# Mutating an antibody Fv against a bacterial HxlR-type protein

The target, a bacterial HTH hxlR-type domain-containing protein, had this sequence: MKKTKDNLRSHCPVNYGLEAFGDRWALLILRDIVFRGKHSYGEFLRSEEGFSTNILASRLDHLVETGILRREEHETDGRKESYWLTEKGLDLIPVLFEMILWSAKYDSQSEAKRIMRLVELIRDDNRSISQKVMEQVKRGEAIVAEYLS

The starting antibody Fv was: VH: DVQLQESGPSLVKPSQTLSLTCSVTGDSITSRDWSWIRKFPGNRLEYMGYVSFNGKTVYNPSLKSRISITRDTSKNQYYLDLNSVTTEDTATYYCANLMGSYWGQGTLVTVSA VL: DIVLTQSPATLSVTPGNSVSLSCRASQSVSFFLHWYQQKSHESPRLLIKFADIRASGIPSRFSGSGSGTDFTLSINSVETEDFGMYFCQQSLVKNPTFGGGTKLEIK

Predicted starting complex, target first:
């Protein structure tokens, strides 16, 4: 039996999302692409939440298999492979932004204060600002904190 | 259907405090950030400040010593107080959400002896 | 403070013709620039958000362009209801500022 086909516990929309990005690590990879401009295995490994090599490799493979990321191969060094958001992956940016709003509301110690202008603009109109961010990320750019101070 | 309505005096004497109320219907004031904006004679707009969904305020630095924006979540209202007014504070005052997709009708306040 | 300079101050146009209004920022505001319309005795109305996104209900004859410091509002085939004031506003920083406005009037 091939494990690369759709082998979901169910097709409930909530479960589809859980199986794609509902672990503790997948959305941090997306965060690092969108906010920090990271694209390589080595860059992701240095995240402050502390990936193990096994977890990171597994999550990157999963995100590629589900079509959220695409992998660009380096001809001579596989450790220099780069990972980029697909159209399916870009569509998660508004979802990530809604998670930021929820977290900023309930965590009194939130680091969201470091990006408060972005949080304010997301609250006002997530659809519009996420569209602009998706355009930036599609061009290979990241949102840099100094735009938002 | 979000709606905003300004209320308060249309005439204020110099040195007094200008006080306005914005009544919000169709949404909770704890779900958005809310602002005060004024338009001077001669068509110049000035962003005065805003109160965020959690009650924190941001003020235009030029007004910081004189402005206060507060709210009452039980009445779904927020307020503008501008102290020590002069004739240069004569303007039409608007309440709006942060990005101005919803505006009140505006209220003309004249500062005159 | 980020200064927004709008030009021209007044623009006279015959209905049916097209116009472009300019807004220049004293420093880059990236895409954080918005356009408002205000007709006589009305509240401001949001037209364009984030440089080029039409707000809900805004006719397709309105379009925005630009990034950084130079921004343009275009109105194709001006209609009689379009006359009034047009303002740009930046939202990059917590102290938003408005441009001085452009008056669009009938020729």

The site lay near the target's C-terminus, along a largely helical stretch from M116 to Q136 and a loop around Y147. It mixed charged residues, including R117, E120, R123, D124 and K132, with hydrophobic ones such as L121 and I129. Numbering runs sequentially along each chain, without an antibody scheme, and residues with no heavy-chain or light-chain label are the target's. Every structure and outcome here came from a prediction, and none from an assay.

Design 1. We begin with light-chain P96->A, at a CDR-L3 proline that only grazed R117. The design came out ahead of the start in the prediction and was carried forward. Alanine touched R117 just as lightly, so the contacts did not explain the gain; removing the proline ring may have let the loop settle differently.

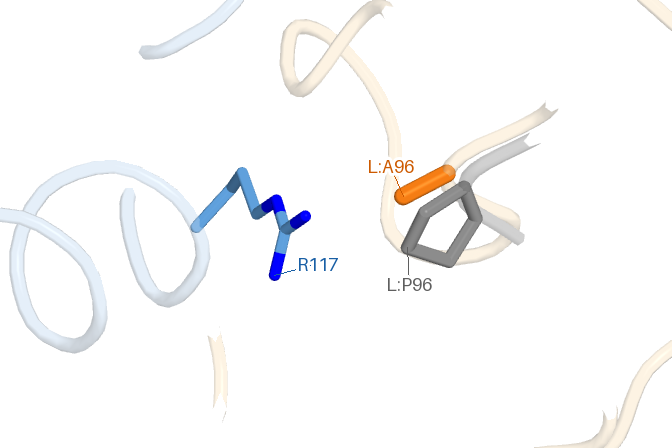
Light-chain P96->A beside R117, with the old side chain in gray, the new one in orange and target residues in blue. Here and below, any dashes link polar atoms that lie close in one sampled model; the text goes by what most predictions agree on, which may be fewer bonds.

Design 2. Heavy-chain M99->L changed a CDR-H3 residue lying against L121 and D124. The modelled interaction was essentially unchanged, and methionine stayed. Leucine reached the same partners, suggesting that either hydrophobic side chain could fill this space.

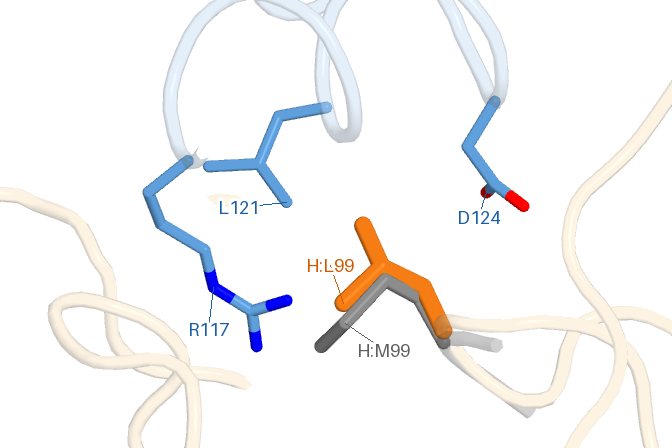
Heavy-chain M99->L with R117, L121 and D124.

Design 3. Next came light-chain F32->H/F50->M/S91->W. The first phenylalanine had contacted L121, I129 and Y147, the second S128, I129 and K132, while the serine's backbone hydrogen-bonded to R117. This combination ranked lower than the best design so far and was dropped. Histidine made hydrogen bonds to R117 and E146 but left L121 and I129. Methionine kept its neighbours, and tryptophan pressed against R117, E120 and L121. Elsewhere, heavy-chain N97 lost its bond to D124, and heavy-chain D33 sat near the like charge of E120. The new contacts perhaps failed to repay these disturbances, though no single mutation could be blamed.

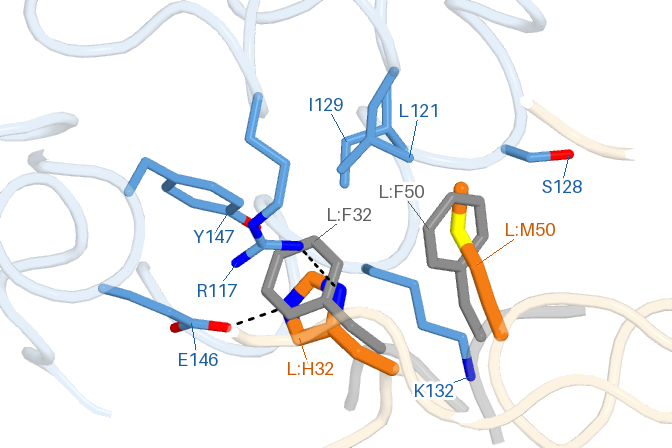
Light-chain F32->H/F50->M with R117, L121, I129, K132 and Y147.

Design 4. Heavy-chain D33->S/M99->L was combined with light-chain V93->L. The aspartate, in CDR-H1, had formed a salt bridge with R123, the methionine had met L121 and D124, and the valine's backbone had bonded to R117. The modelled interaction got stronger, and this became the best design so far. Serine only brushed E120 and D124, but neighbouring heavy-chain R32 now engaged D124 through a salt bridge and a hydrogen bond. Heavy-chain L99 added a backbone bond to D124, heavy-chain Y50 gained a bond to R117, and light-chain L93 kept the valine's bond. Removing a negative charge near two target carboxylates plausibly helped, but that mutation was never tested alone.

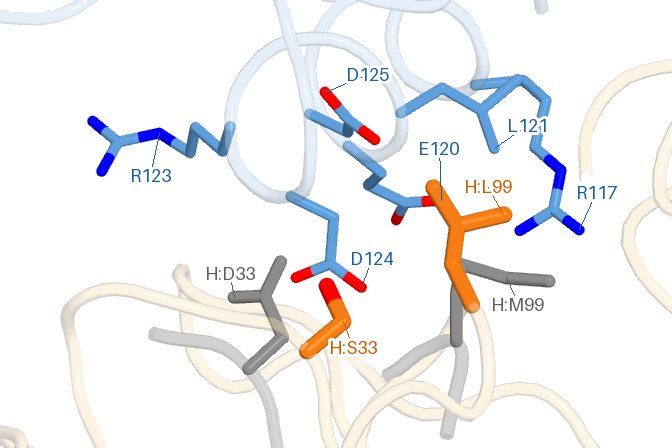
Heavy-chain D33->S/M99->L with E120, L121, R123 and D124.

Design 5. Heavy-chain S52->Y/N54->Q came with light-chain S30->M. Heavy-chain S52 had hydrogen-bonded to E120, while the other two had only skimmed the target, the asparagine at M116 and the light-chain serine at Q136 and V144. The result was expected to be a weaker binder and was set aside. All three larger side chains found packing partners, the tyrosine at M116 and R117. However, the serine's bond to E120 went, as did heavy-chain Y50's bonds to R117 and E120. Added bulk may have disrupted this polar network, despite new bonds from heavy-chain S33 to E120.

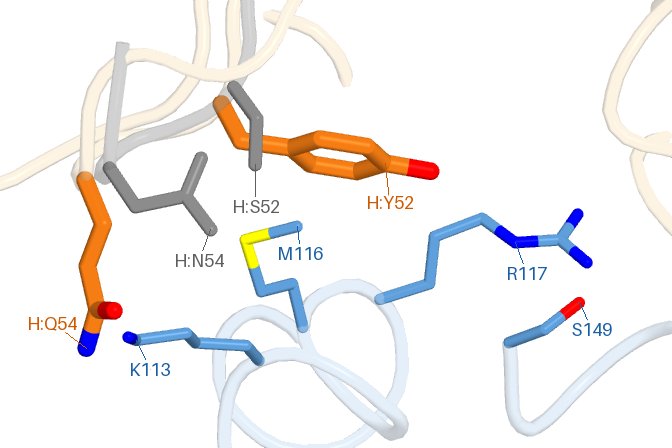
Heavy-chain S52->Y/N54->Q near M116 and R117, with the old binder laid onto the new pose.

Design 6. Heavy-chain L99->R replaced the leucine nestled against L121 and D124. It fell behind in the prediction, so leucine remained. Arginine made only faint contact with either residue and lost the backbone bond to D124. Despite the acid nearby, this spot seemed to want hydrophobic packing, which methionine and leucine both supplied.

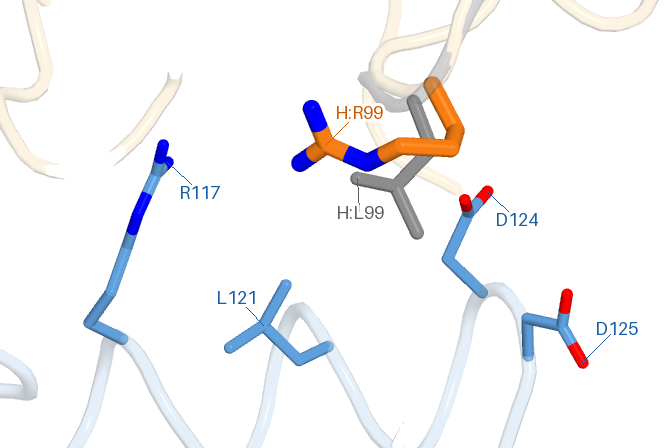
Heavy-chain L99->R with R117, L121, D124 and D125.

Design 7. Heavy-chain N54->S shortened a CDR-H2 residue just within reach of M116. The ranking hardly moved, and the mutation was not kept. Serine had no lasting contact, so the asparagine had probably contributed little.

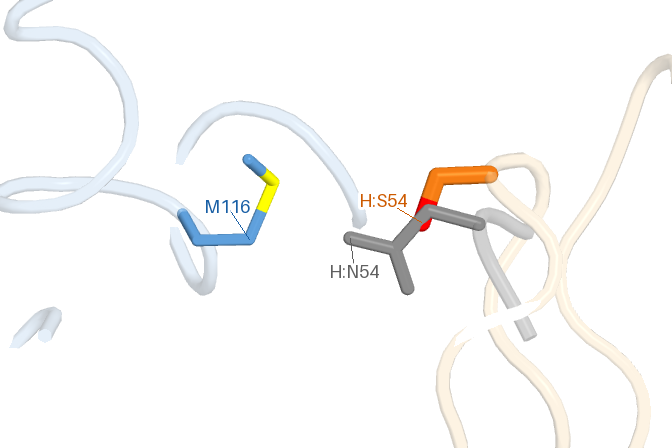
Heavy-chain N54->S near M116.

Design 8. Heavy-chain I29->V trimmed a CDR-H1 residue that had no regular partner on the target. Predicted affinity held level, and isoleucine stayed. Valine was equally out of reach, consistent with a conservative change away from the interface.

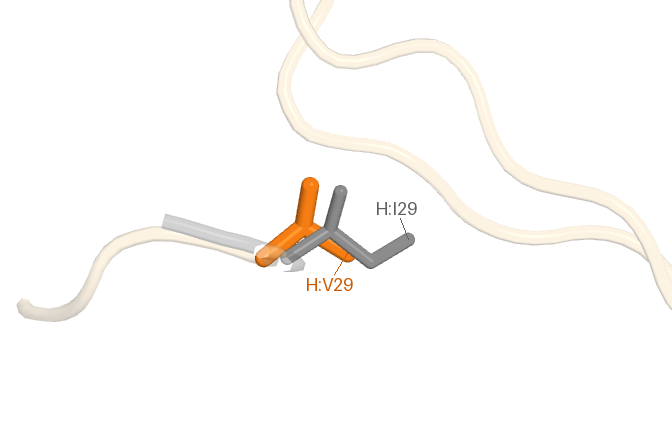
Heavy-chain I29->V, with no target residue close enough to draw.

Design 9. With heavy-chain S33->Y, an aromatic ring replaced the serine that brushed E120 and D124. The mutation was expected to reduce affinity and was discarded. Tyrosine lay against E120 and R123, but heavy-chain R32 lost its bond to the D124 backbone, heavy-chain S52 its bond to E120, and heavy-chain F53 its contact with M116. The ring probably crowded its neighbours out of position.

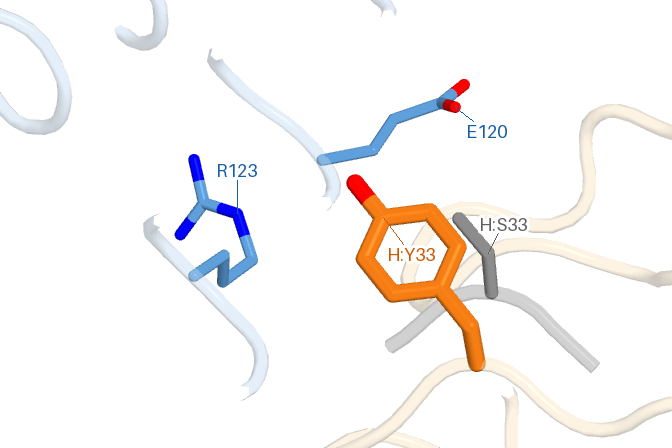
Heavy-chain S33->Y with E120 and R123.

Design 10. Here the mutations were light-chain D52->T/L93->T/A96->S. The aspartate had formed a salt bridge with K132 while sitting near negatively charged E135; the leucine's backbone had bonded to R117, which the alanine grazed. The design ranked about level and was not adopted. Light-chain T52 hydrogen-bonded to K132, and the other two positions kept their contacts. Losing an attraction and a repulsion together may have evened out.

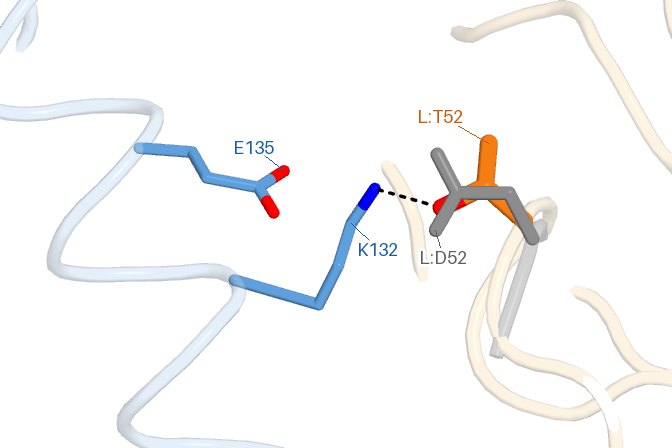
Light-chain D52->T with K132 and E135.

Design 11. Heavy-chain Y50->F/S52->F was paired with light-chain I53->Y. The tyrosine had hydrogen-bonded to R117 and E120, the serine to E120, and the isoleucine had rested on S128, Q131 and K132. The modelled interaction got far weaker, and none of these was kept. Both phenylalanines met R117 but lacked the hydroxyls that had held E120. The new tyrosine lost K132, and heavy-chain R32 and L99 each lost a bond to D124. As in design 5, breaking the network around E120 was a plausible cause, although the mutations were not separated.

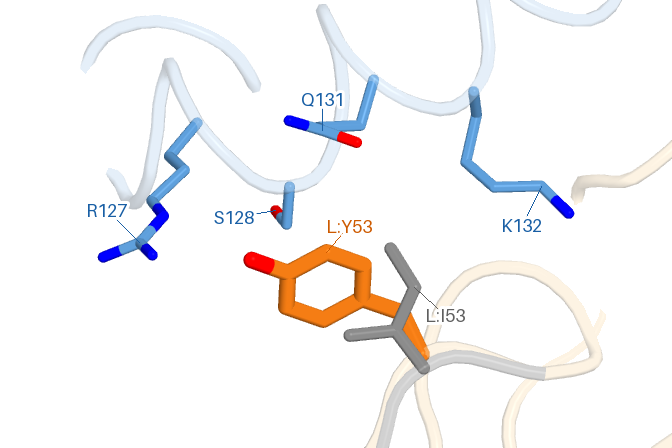
Light-chain I53->Y with R127, S128, Q131 and K132.

Design 12. Light-chain L93->F altered a residue that held R117 through its backbone. The prediction showed no clear difference, so leucine stayed. Phenylalanine preserved the bond and also reached Y147. Valine, leucine, threonine and phenylalanine all made that bond, suggesting that the main chain mattered most here.

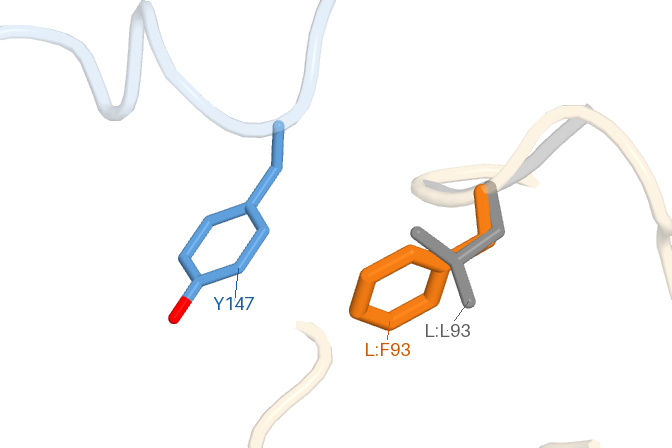
Light-chain L93->F beside Y147.

Design 13. Light-chain F31->N replaced a CDR-L1 ring spanning K132, V133 and Q136. This design ranked lower and went no further. Asparagine retained only K132, and light-chain L92 came away from Y147. The smaller, polar side chain probably could not cover the same surface.

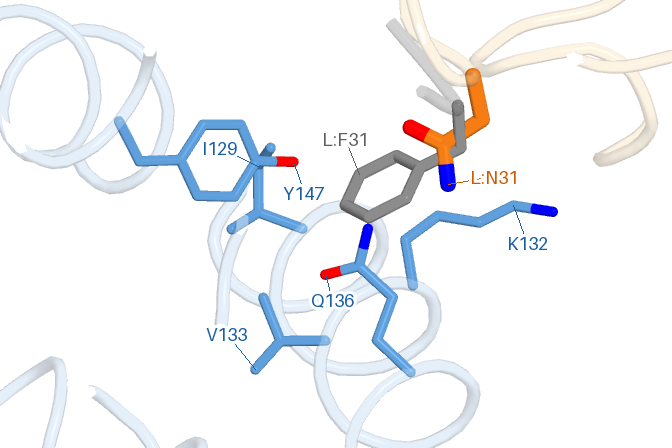
Light-chain F31->N with I129, K132, V133, Q136 and Y147.

Design 14. Heavy-chain F53->Y was joined by light-chain F32->G/D52->R. The heavy-chain ring had covered M116, V119, E120 and R123, the light-chain ring L121, I129 and Y147, and the aspartate had paired with K132. The combination came out far behind in the prediction and was abandoned. Tyrosine kept the old contacts, whereas glycine and arginine made no stable ones, and CDR-L3 lost contacts with R117 and Y147. An emptied hydrophobic patch and a positive charge facing K132 were the likeliest, though unproven, causes.

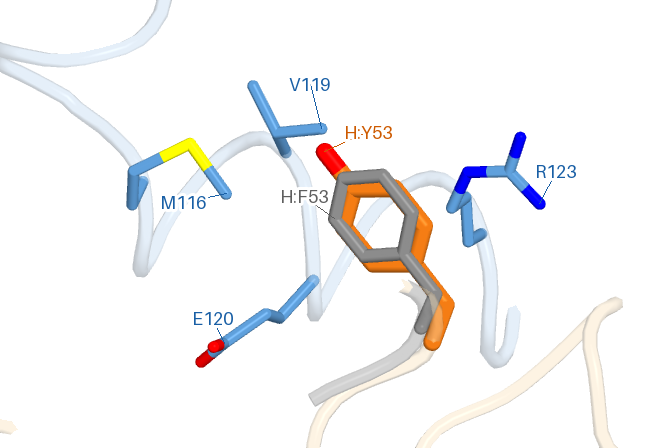
Heavy-chain F53->Y with M116, V119, E120 and R123.

Design 15. Light-chain S91->P changed a CDR-L3 residue whose backbone hydrogen-bonded to R117. It was expected to be a weaker binder and was not retained. Proline lost that bond, heavy-chain Y50 lost its own to R117, and heavy-chain R32 let go of D124. Proline's constrained backbone may have reshaped the loop, with effects reaching across both chains.

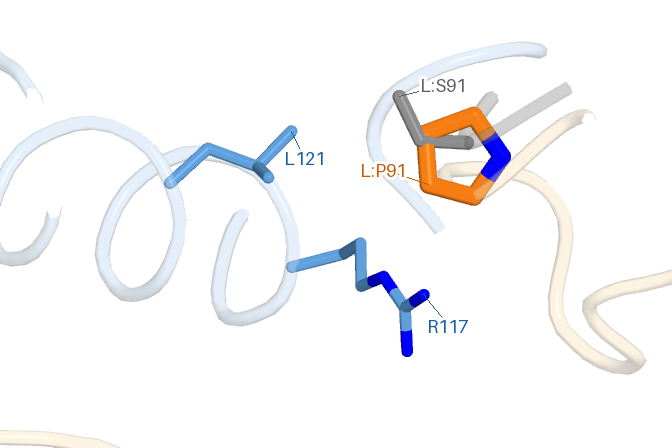
Light-chain S91->P with R117 and L121.

The best overall was design 4, carrying heavy-chain D33->S/M99->L and light-chain V93->L/P96->A. It ranked far higher than the start, with a confidently predicted interface, and its sequence was: VH: DVQLQESGPSLVKPSQTLSLTCSVTGDSITSRSWSWIRKFPGNRLEYMGYVSFNGKTVYNPSLKSRISITRDTSKNQYYLDLNSVTTEDTATYYCANLLGSYWGQGTLVTVSA VL: DIVLTQSPATLSVTPGNSVSLSCRASQSVSFFLHWYQQKSHESPRLLIKFADIRASGIPSRFSGSGSGTDFTLSINSVETEDFGMYFCQQSLLKNATFGGGTKLEIK

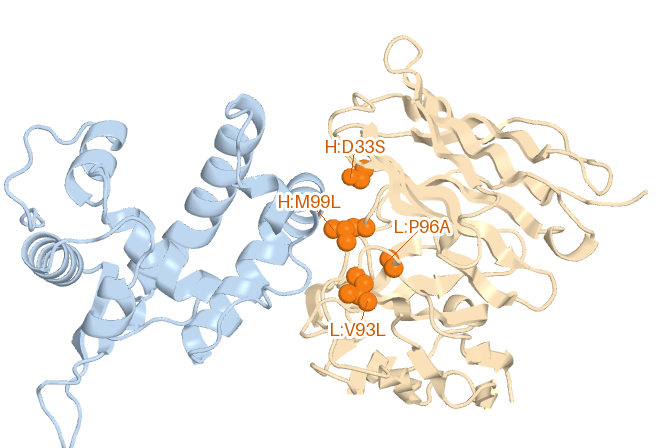
The final complex, with the target in pale blue, the binder in pale orange and side chains that differ from the start as orange spheres.

So what did this target want? On its acidic patch, the predictions favored precise polar contacts: hydroxyls at heavy-chain 50 and 52 for E120, heavy-chain R32 and N97 for D124, and a small, neutral residue at heavy-chain 33. They favored leucine or methionine at heavy-chain 99 against L121, and phenylalanines at light-chain 31 and 32 over V133, I129 and Y147. Heavy-chain F53 and light-chain F50 supplied further packing, though neither was tested alone. R117 was held by the backbone at light-chain 91 and 93, with alanine preferred to proline at 96 and considerable side-chain freedom at 93.

The predictions argued against bulk at heavy-chain 33, arginine at heavy-chain 99, asparagine at light-chain 31 and proline at light-chain 91. Less certainly, since these came in combinations, they disfavored rings at heavy-chain 52, losing the phenylalanine at light-chain 32 and placing a positive charge opposite K132.